Researcher: Which surface of the target does the binder cover?

Modeller: It covers a helical face and neighbouring loops, rich in basic and amide side chains, with an aromatic patch alongside. The target is a Dam-replacing protein HTH domain-containing protein from Eubacteriales, possibly just one domain of it. All structures and binding effects here are computed, not measured.

Researcher: The target sequence is MSTLNRNTWIEDVFDCLIKIEGAIFSLDDVYQFETHLSKLHPNNRNVKAKIRQQLQFLRDDGKLEFVNDYGTYRKLF

The starting minibinder, 93 residues long, is MRLSEREAERRLLAYLRRAARAIHREHGLSEARLRALREIAGISAVAFARDPRGYPSYRALLREVVENIADDLADIDPELARRFEEYWRANPD

A model of the two together, with the target as the first chain:
């Protein structure tokens, strides 16, 4: 069985947000984890797009809100 | 921009339904693999179509969605991922 990482994408992105200082963060702040996330998910060729997708899912799950449509977010945790 | 987003989402879902049917007809997917393809494709299409940063064109959106779907499929079934990308290369719109 070739399962490289037991965590889902949403779990791995959430863990990255925990490491960011403060309640307000930018998309660029999350992009700093691109290499880390790529290692955890080696089959993905567009980590930045995946990050944007996961931030939408985290918003829908109540973990953050979009401060604007241009990459500013607020933690709700 | 809600009209453009709604139309892009509809077009993506229609494309992906055609892709799933074509791949199943050609390769005889198991029920589990057909379900996995449809679920991964649908989740990706909705999320990408609704990205608030948007896309410059439907073609740009389709390319990113196809790449995302193929990458997710590769975690489950690399052969299915290859067949999905082959469909896209043969049917780029």
């Amino acid at each position: 069985m070739s399962t490289l990482n037991r965590n889902t994408w949403i779990e791995d992105v959430f863990d990255c947000l925990i490491k960011i200082e403060g309640a307000i963060f930018s998309l660029d702040d999350v992009y700093q984890f691109e290499t880390h996330l790529s290692k955890l998910h080696p089959n993905n060729r567009n980590v930045k797009a995946k990050i944007r997708q996961q931030l939408q899912f985290l918003r829908d799950d109540g973990k953050l809100e979009f401060v604007n449509d241009y990459g500013t977010y607020r933690k709700l945790f | 921009m809600r009209l453009s987003e709604r139309e892009a989402e509809r077009r993506l879902l229609a494309y992906l339904r055609r892709a799933a049917r074509a791949i199943h007809r050609e390769h005889g997917l198991s029920e589990a693999r057909l379900r996995a393809l449809r679920e991964i494709a649908g989740i990706s299409a909705v999320a990408f179509a609704r990205d608030p940063r948007g896309y410059p064109s439907y073609r740009a959106l389709l390319r990113e969605v196809v790449e995302n779907i193929a990458d997710d499929l590769a975690d489950i079934d690399p052969e299915l991922a290859r067949r999905f990308e082959e469909y896209w290369r043969a049917n780029p719109d």

Each step alters the parent, meaning the best design so far. What does R50K/N68T do?

Modeller: Binder R50, in helix 2, grazes target Q56, while N68, in helix 3, grazes target N44, K50 and Q53. The predicted effect is negative. Both replacements remain marginal contacts, and binder S44 and D72 gain hydrogen bonds, so the contacts do not explain the setback.

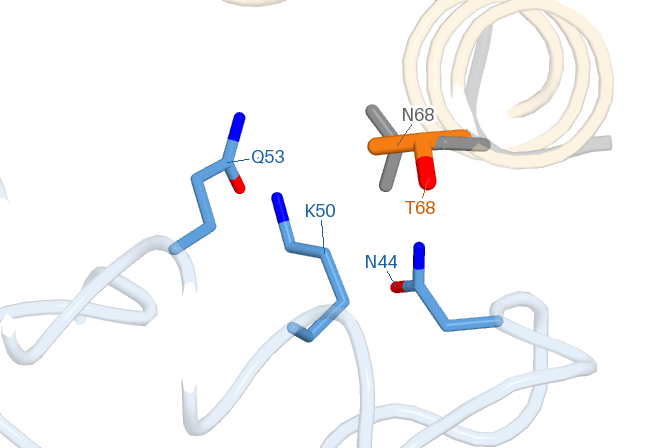
N68T is shown near target N44, K50 and Q53, with the old side chain gray, the new one orange and target residues blue. The close-ups each come from a single predicted structure, whose polar contacts are dashed; only those that persist from model to model count as bonds in the text.

Researcher: What about G42A/R50K?

Modeller: Binder G42, in helix 2, has no lasting target contact, and R50 only brushes target Q56. Here the predicted effect is strongly negative. Contacts at both positions stay the same, leaving the cause unclear.

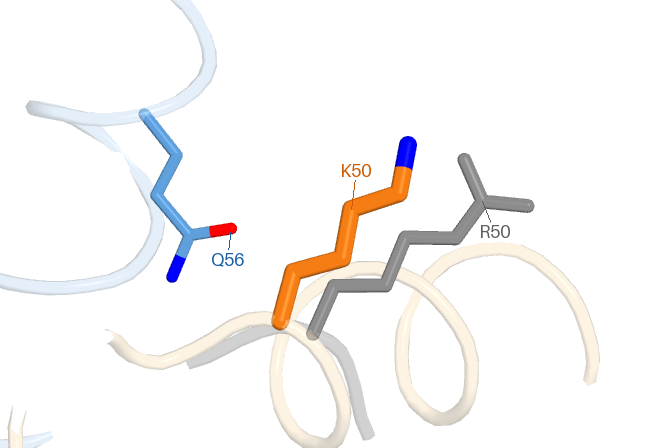
R50K is shown beside target Q56.

Researcher: And Y55L/E85R?

Modeller: Binder loop residue Y55 skims target R52, and E85, in helix 4, forms a salt bridge with target R45. The pair has a large negative predicted effect. L55 loses touch with the target, R85 puts positive charge beside target R45, and the binder shifts. Swapping attraction for repulsion plausibly contributes.

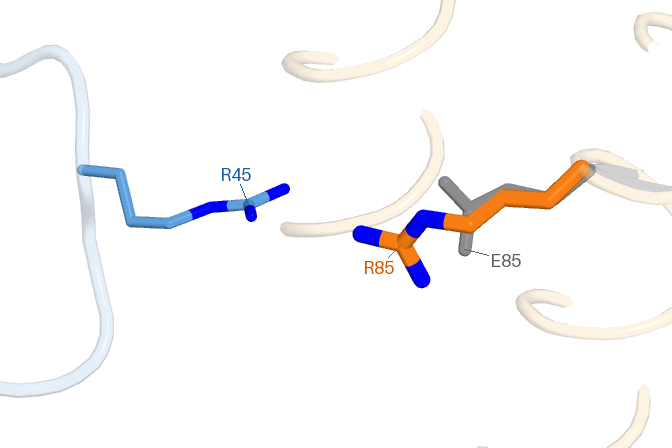
E85R appears with target R45, the parent overlaid on the new pose.

Researcher: How does S30D/D71E fare?

Modeller: Binder S30 lies in a loop without a regular target partner. D71, in helix 3, rests against target N43, N44 and R45, making both a backbone hydrogen bond and a salt bridge with that arginine. The predicted effect is sharply negative, and no reliable binding arrangement emerges. Glutamate keeps the charge, but may be too long for this loop.

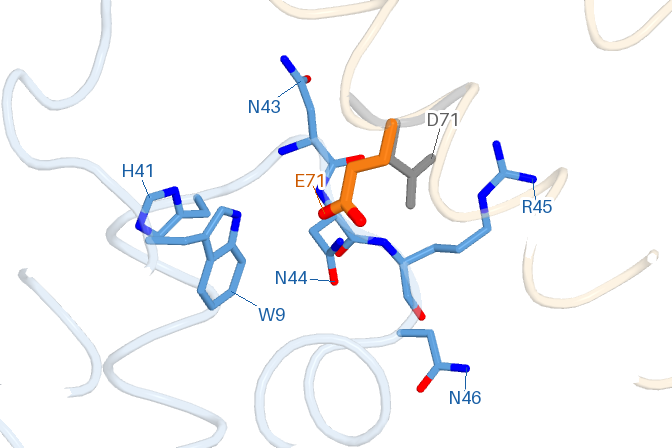
D71E is overlaid on the parent's pose among target W9, H41, N43, N44, R45 and N46.

Researcher: What happens with I43V/R53E?

Modeller: Binder I43, in helix 2, leans on target F57. Loop residue R53 touches target L27 and sits near the like charge of target R52. This step's predicted effect is heavily negative. The binder cannot be placed with confidence, so I can only suggest that lost packing outweighs any relief of repulsion.

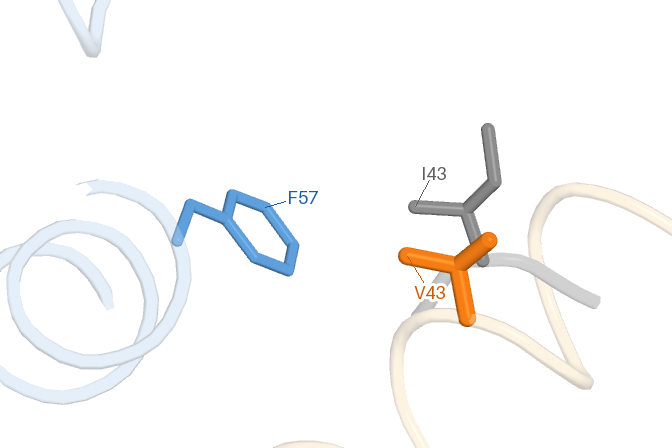
I43V is shown with target F57.

Researcher: What comes of F48Y/D71E?

Modeller: Binder F48, in helix 2, lies against target A49 and Q53, while D71 holds the target's R45 loop. The predicted effect is negative by a wide margin. Y48 retains only target A49, and E71 merely grazes target W9 and K50. The binder shifts, breaking its D51 salt bridge to target R52. Either the added hydroxyl or the longer acid could spoil a close fit.

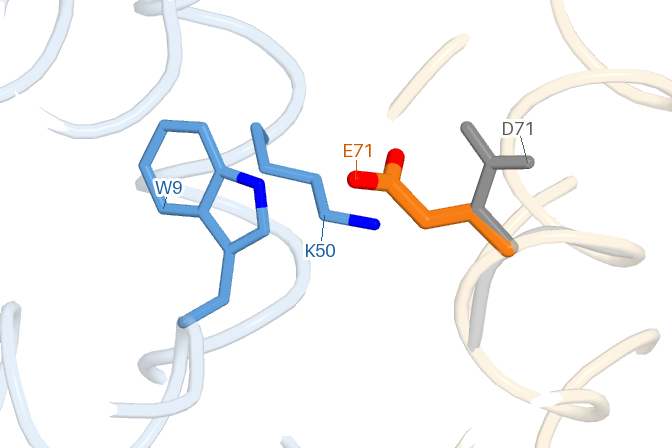
D71E appears with target W9 and K50, the parent overlaid on the new pose.

Researcher: And E67D/E85P?

Modeller: Both binder residues meet target R45: E67 packs from helix 3, and E85 supplies a salt bridge. A strongly negative effect is predicted, with no dependable pose. Proline removes the charge and probably distorts helix 4, though shortening E67 may also matter.

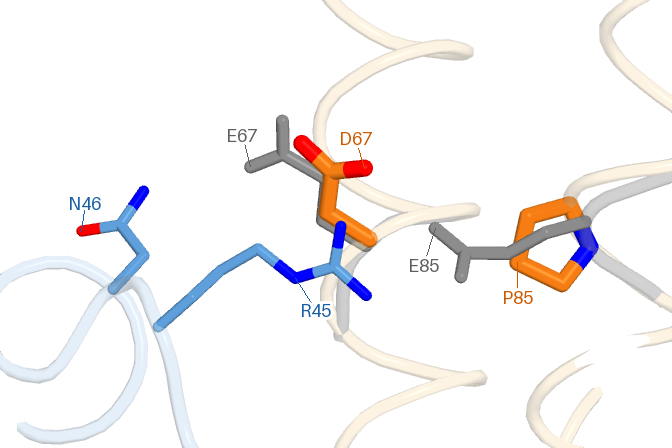
E67D/E85P is overlaid on the parent's pose beside target R45 and N46.

Researcher: What does P52K/D71N do?

Modeller: Binder loop residue P52 nestles against target F66 and D69, and D71 engages the target's R45 loop. The predicted effect is very negative. K52 keeps only target D69. N71 still touches target N44 and bonds to the R45 backbone, but has no salt bridge. Losing either the charge or proline's fit against the aromatic ring could be responsible.

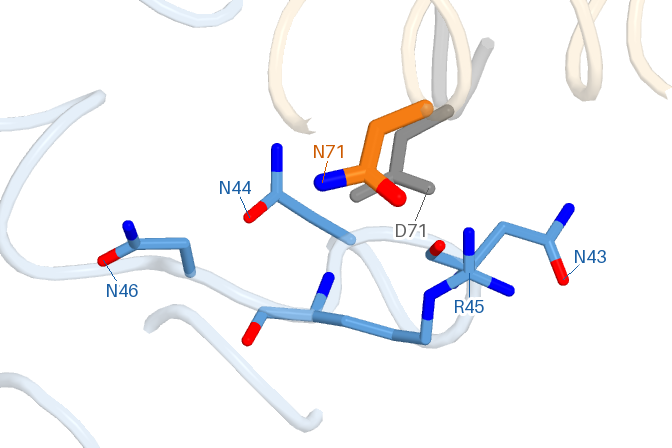
D71N is shown with target N43, N44, R45 and N46.

Researcher: How about A74D/E85K?

Modeller: Binder A74, in helix 3, touches target N43, and E85 pairs with target R45. Together the changes have a large negative predicted effect. The binder's placement becomes uncertain. Lysine might repel target R45, and aspartate might crowd a spot that suits alanine.

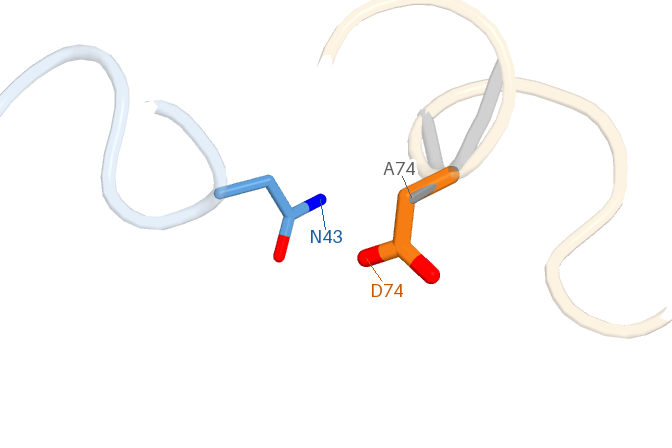
A74D is overlaid on the parent's pose near target N43.

Researcher: And D71F/D75P?

Modeller: Binder D71 grips the target's R45 loop, while D75, further along helix 3, hydrogen-bonds to target N43. The predicted effect is severely negative, without a trustworthy model of the complex. Neither new side chain can form those polar bonds, and proline may also disturb the helix.

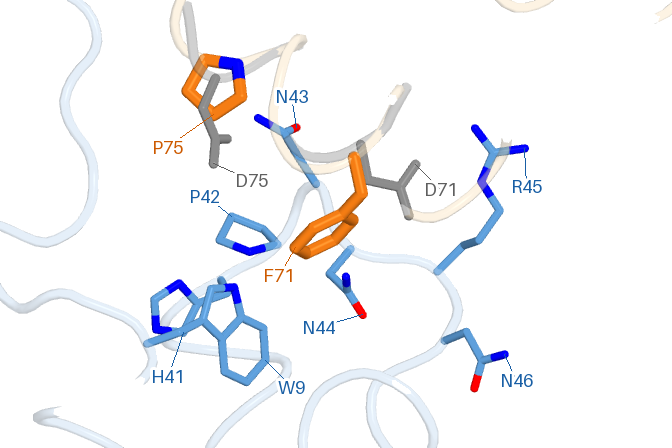
D71F/D75P is overlaid on the parent's pose with target W9, H41, P42, N43, N44, R45 and N46.

Researcher: What follows from E64Q/D71E?

Modeller: In binder helix 3, E64 and D71 form salt bridges with target R52 and R45 respectively. The predicted effect comes out negative. In a shifted pose, Q64 touches target R45 and hydrogen-bonds to target N46, while E71 only skims target W9 and K50. This again suggests that charge alone is insufficient at binder position 71.

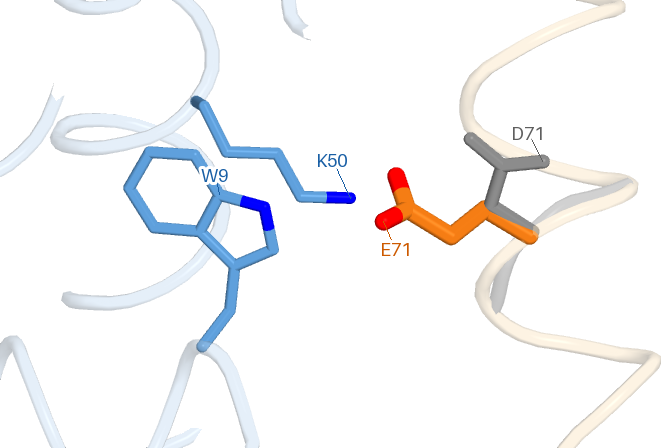
D71E is drawn near target W9 and K50, the parent overlaid on the new pose.

Researcher: What about F48L/E85Y?

Modeller: Binder F48 covers target A49 and Q53, and E85 offsets the charge of target R45. For this pair the predicted effect is strongly negative. No convincing pose remains, perhaps because leucine offers less packing surface and tyrosine cannot replace a salt bridge.

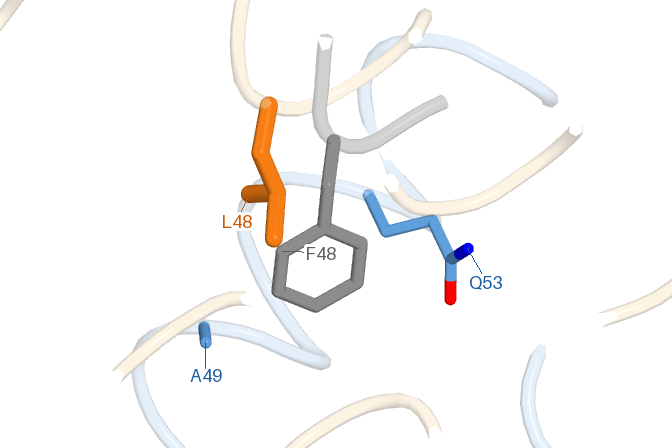
F48L is shown with target A49 and Q53.

Researcher: And F48Y/D75H?

Modeller: Binder F48 contacts target A49 and Q53, and D75 bonds to target N43. The predicted effect is large and negative. The binder docks differently, with Y48 against target N46 and A49, and H75 lacking a stable partner. Both tyrosine variants lose the ring's contact with target Q53, hinting that the hydroxyl fits poorly.

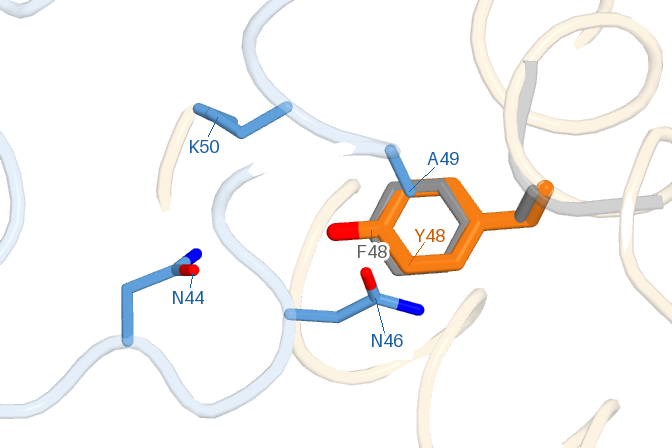
F48Y appears with target N44, N46, A49 and K50, the parent overlaid on the new pose.

Researcher: How does S44D/F48W turn out?

Modeller: Binder S44, in helix 2, lightly touches target Q53, where F48 also packs. The step has a very negative predicted effect. D44 gains a hydrogen bond to target Q53, but W48 retains only target A49, and binder E64 trades its salt bridge with target R52 for a hydrogen bond to target N46. The larger ring may be too bulky.

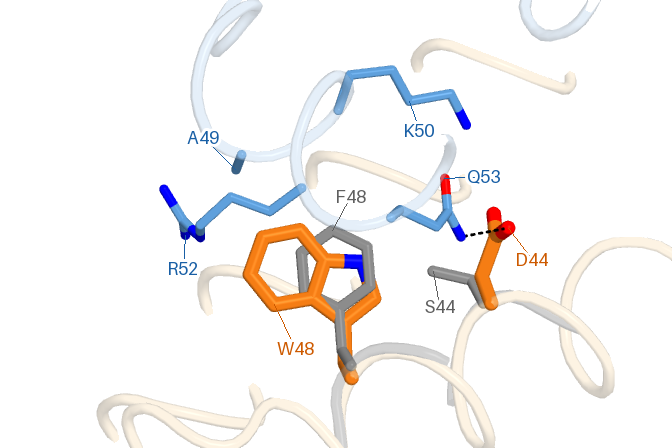
S44D/F48W is shown with target A49, K50, R52 and Q53.

Researcher: What does R50Q/E85Q give?

Modeller: Binder R50 just reaches target Q56, and E85 bridges to target R45. A negative effect is predicted. In a different pose, Q50 lies against target R52 and hydrogen-bonds to it, while Q85 has no persistent contact. Glutamine resembles glutamate in size, so the missing charge is a plausible cause.

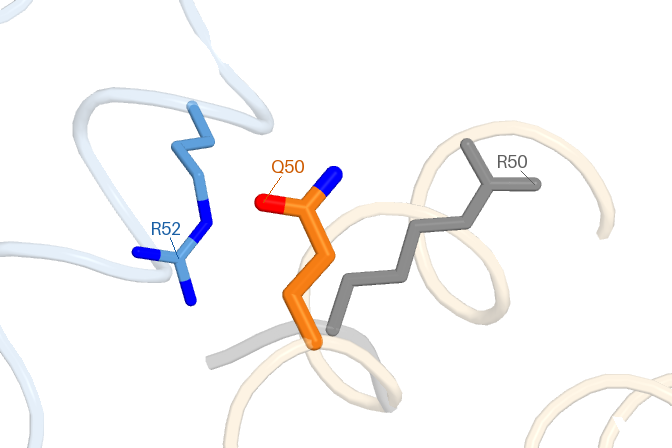
R50Q appears with target R52, the parent overlaid on the new pose.

Researcher: And F48I/D51N?

Modeller: Binder F48 sits on target A49 and Q53, and loop residue D51 forms a salt bridge with target R52. The predicted effect is negative, so the starting design is still the parent. I48 keeps only target A49, N51 touches target R52 without a salt bridge, and the binder slides. Reduced packing and lost charge pairing may both contribute.

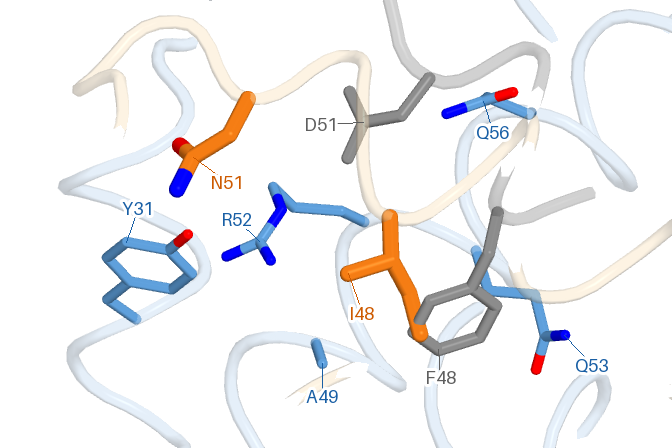
F48I/D51N is shown with target Y31, A49, R52, Q53 and Q56.

Researcher: What happens with D75E/R83A?

Modeller: Binder D75 hydrogen-bonds to target N43, while R83, in helix 4, has no consistent target contact. The predicted effect is positive, and both changes enter the parent. E75 now packs against target N43, A83 stays off the interface, and binder I43 leaves target F57. These contacts do not explain the gain, though glutamate and alanine both suit helices and may steady the fold.

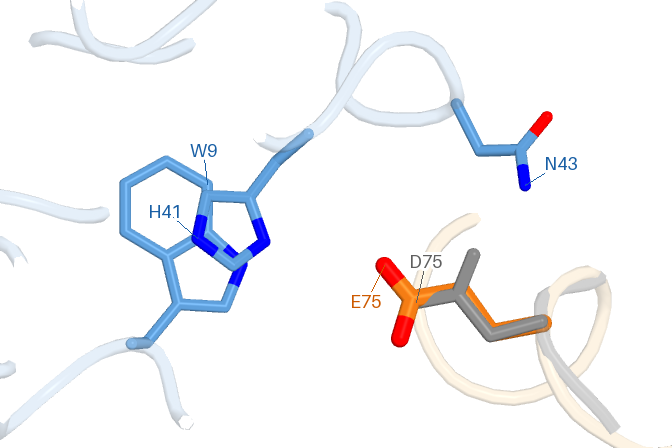
D75E is shown with target W9, H41 and N43.

Researcher: What about E64D/A81R on that parent?

Modeller: Binder E64 pairs with target R52, and A81, in helix 4, makes no sustained target contact. This step has a positive predicted effect, and both changes are kept. D64 preserves the salt bridge, hydrogen-bonds to target N46 and touches target A49. R81 bonds to the backbone of target N43 and lies along target R45 despite their like charges. Binder E67 moves from target R45 to N46, binder N68 switches its hydrogen bond from target K50 to Q53, and binder A47 leaves target F57. The shorter acid and far-reaching arginine may tighten the polar network, but their contributions cannot be separated.

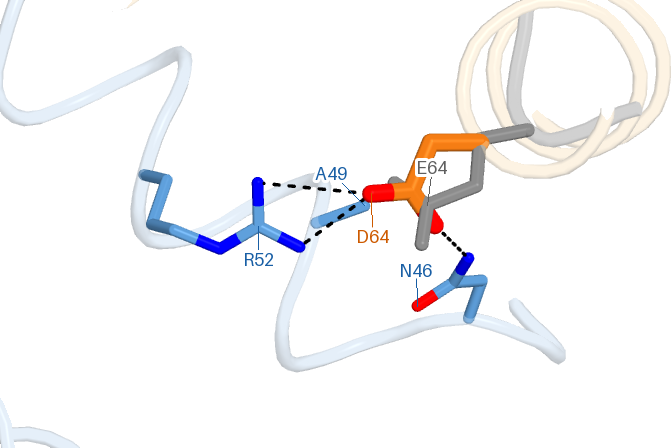
E64D is shown with target N46, A49 and R52.

Researcher: Which design is best overall?

Modeller: The one carrying E64D/D75E/A81R/R83A. Against the start, the predicted effect is strongly positive, and the interface is modelled with confidence. Its sequence is MRLSEREAERRLLAYLRRAARAIHREHGLSEARLRALREIAGISAVAFARDPRGYPSYRALLRDVVENIADDLAEIDPELRRAFEEYWRANPD

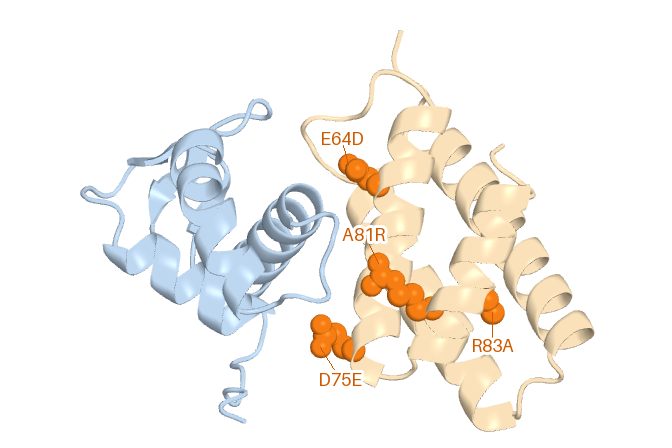
The whole final complex shows the target in pale blue and the binder in pale orange, with E64D/D75E/A81R/R83A as orange spheres.

Researcher: What does this target want from a binder?

Modeller: The predictions favor acids placed precisely against its basic, amide-rich surface. Binder D71 hydrogen-bonds into the target loop from N44 to N46, while E85 pairs with target R45, D72 with target K50, and D51 and D64 with target R52. Binder E67, N68 and R81 extend that network, and A47 bonds through its backbone to target Q56. For packing, they favor phenylalanine at binder position 48, against target A49 and Q53, and proline at 52, against target F66 and D69.

They argue against lengthening or neutralizing binder D71, removing the acid at 85, replacing F48, or putting proline into the contacting helices. Because the changes come in pairs, each preference is an inference, best supported where the pattern recurs, at binder positions 48, 71 and 85.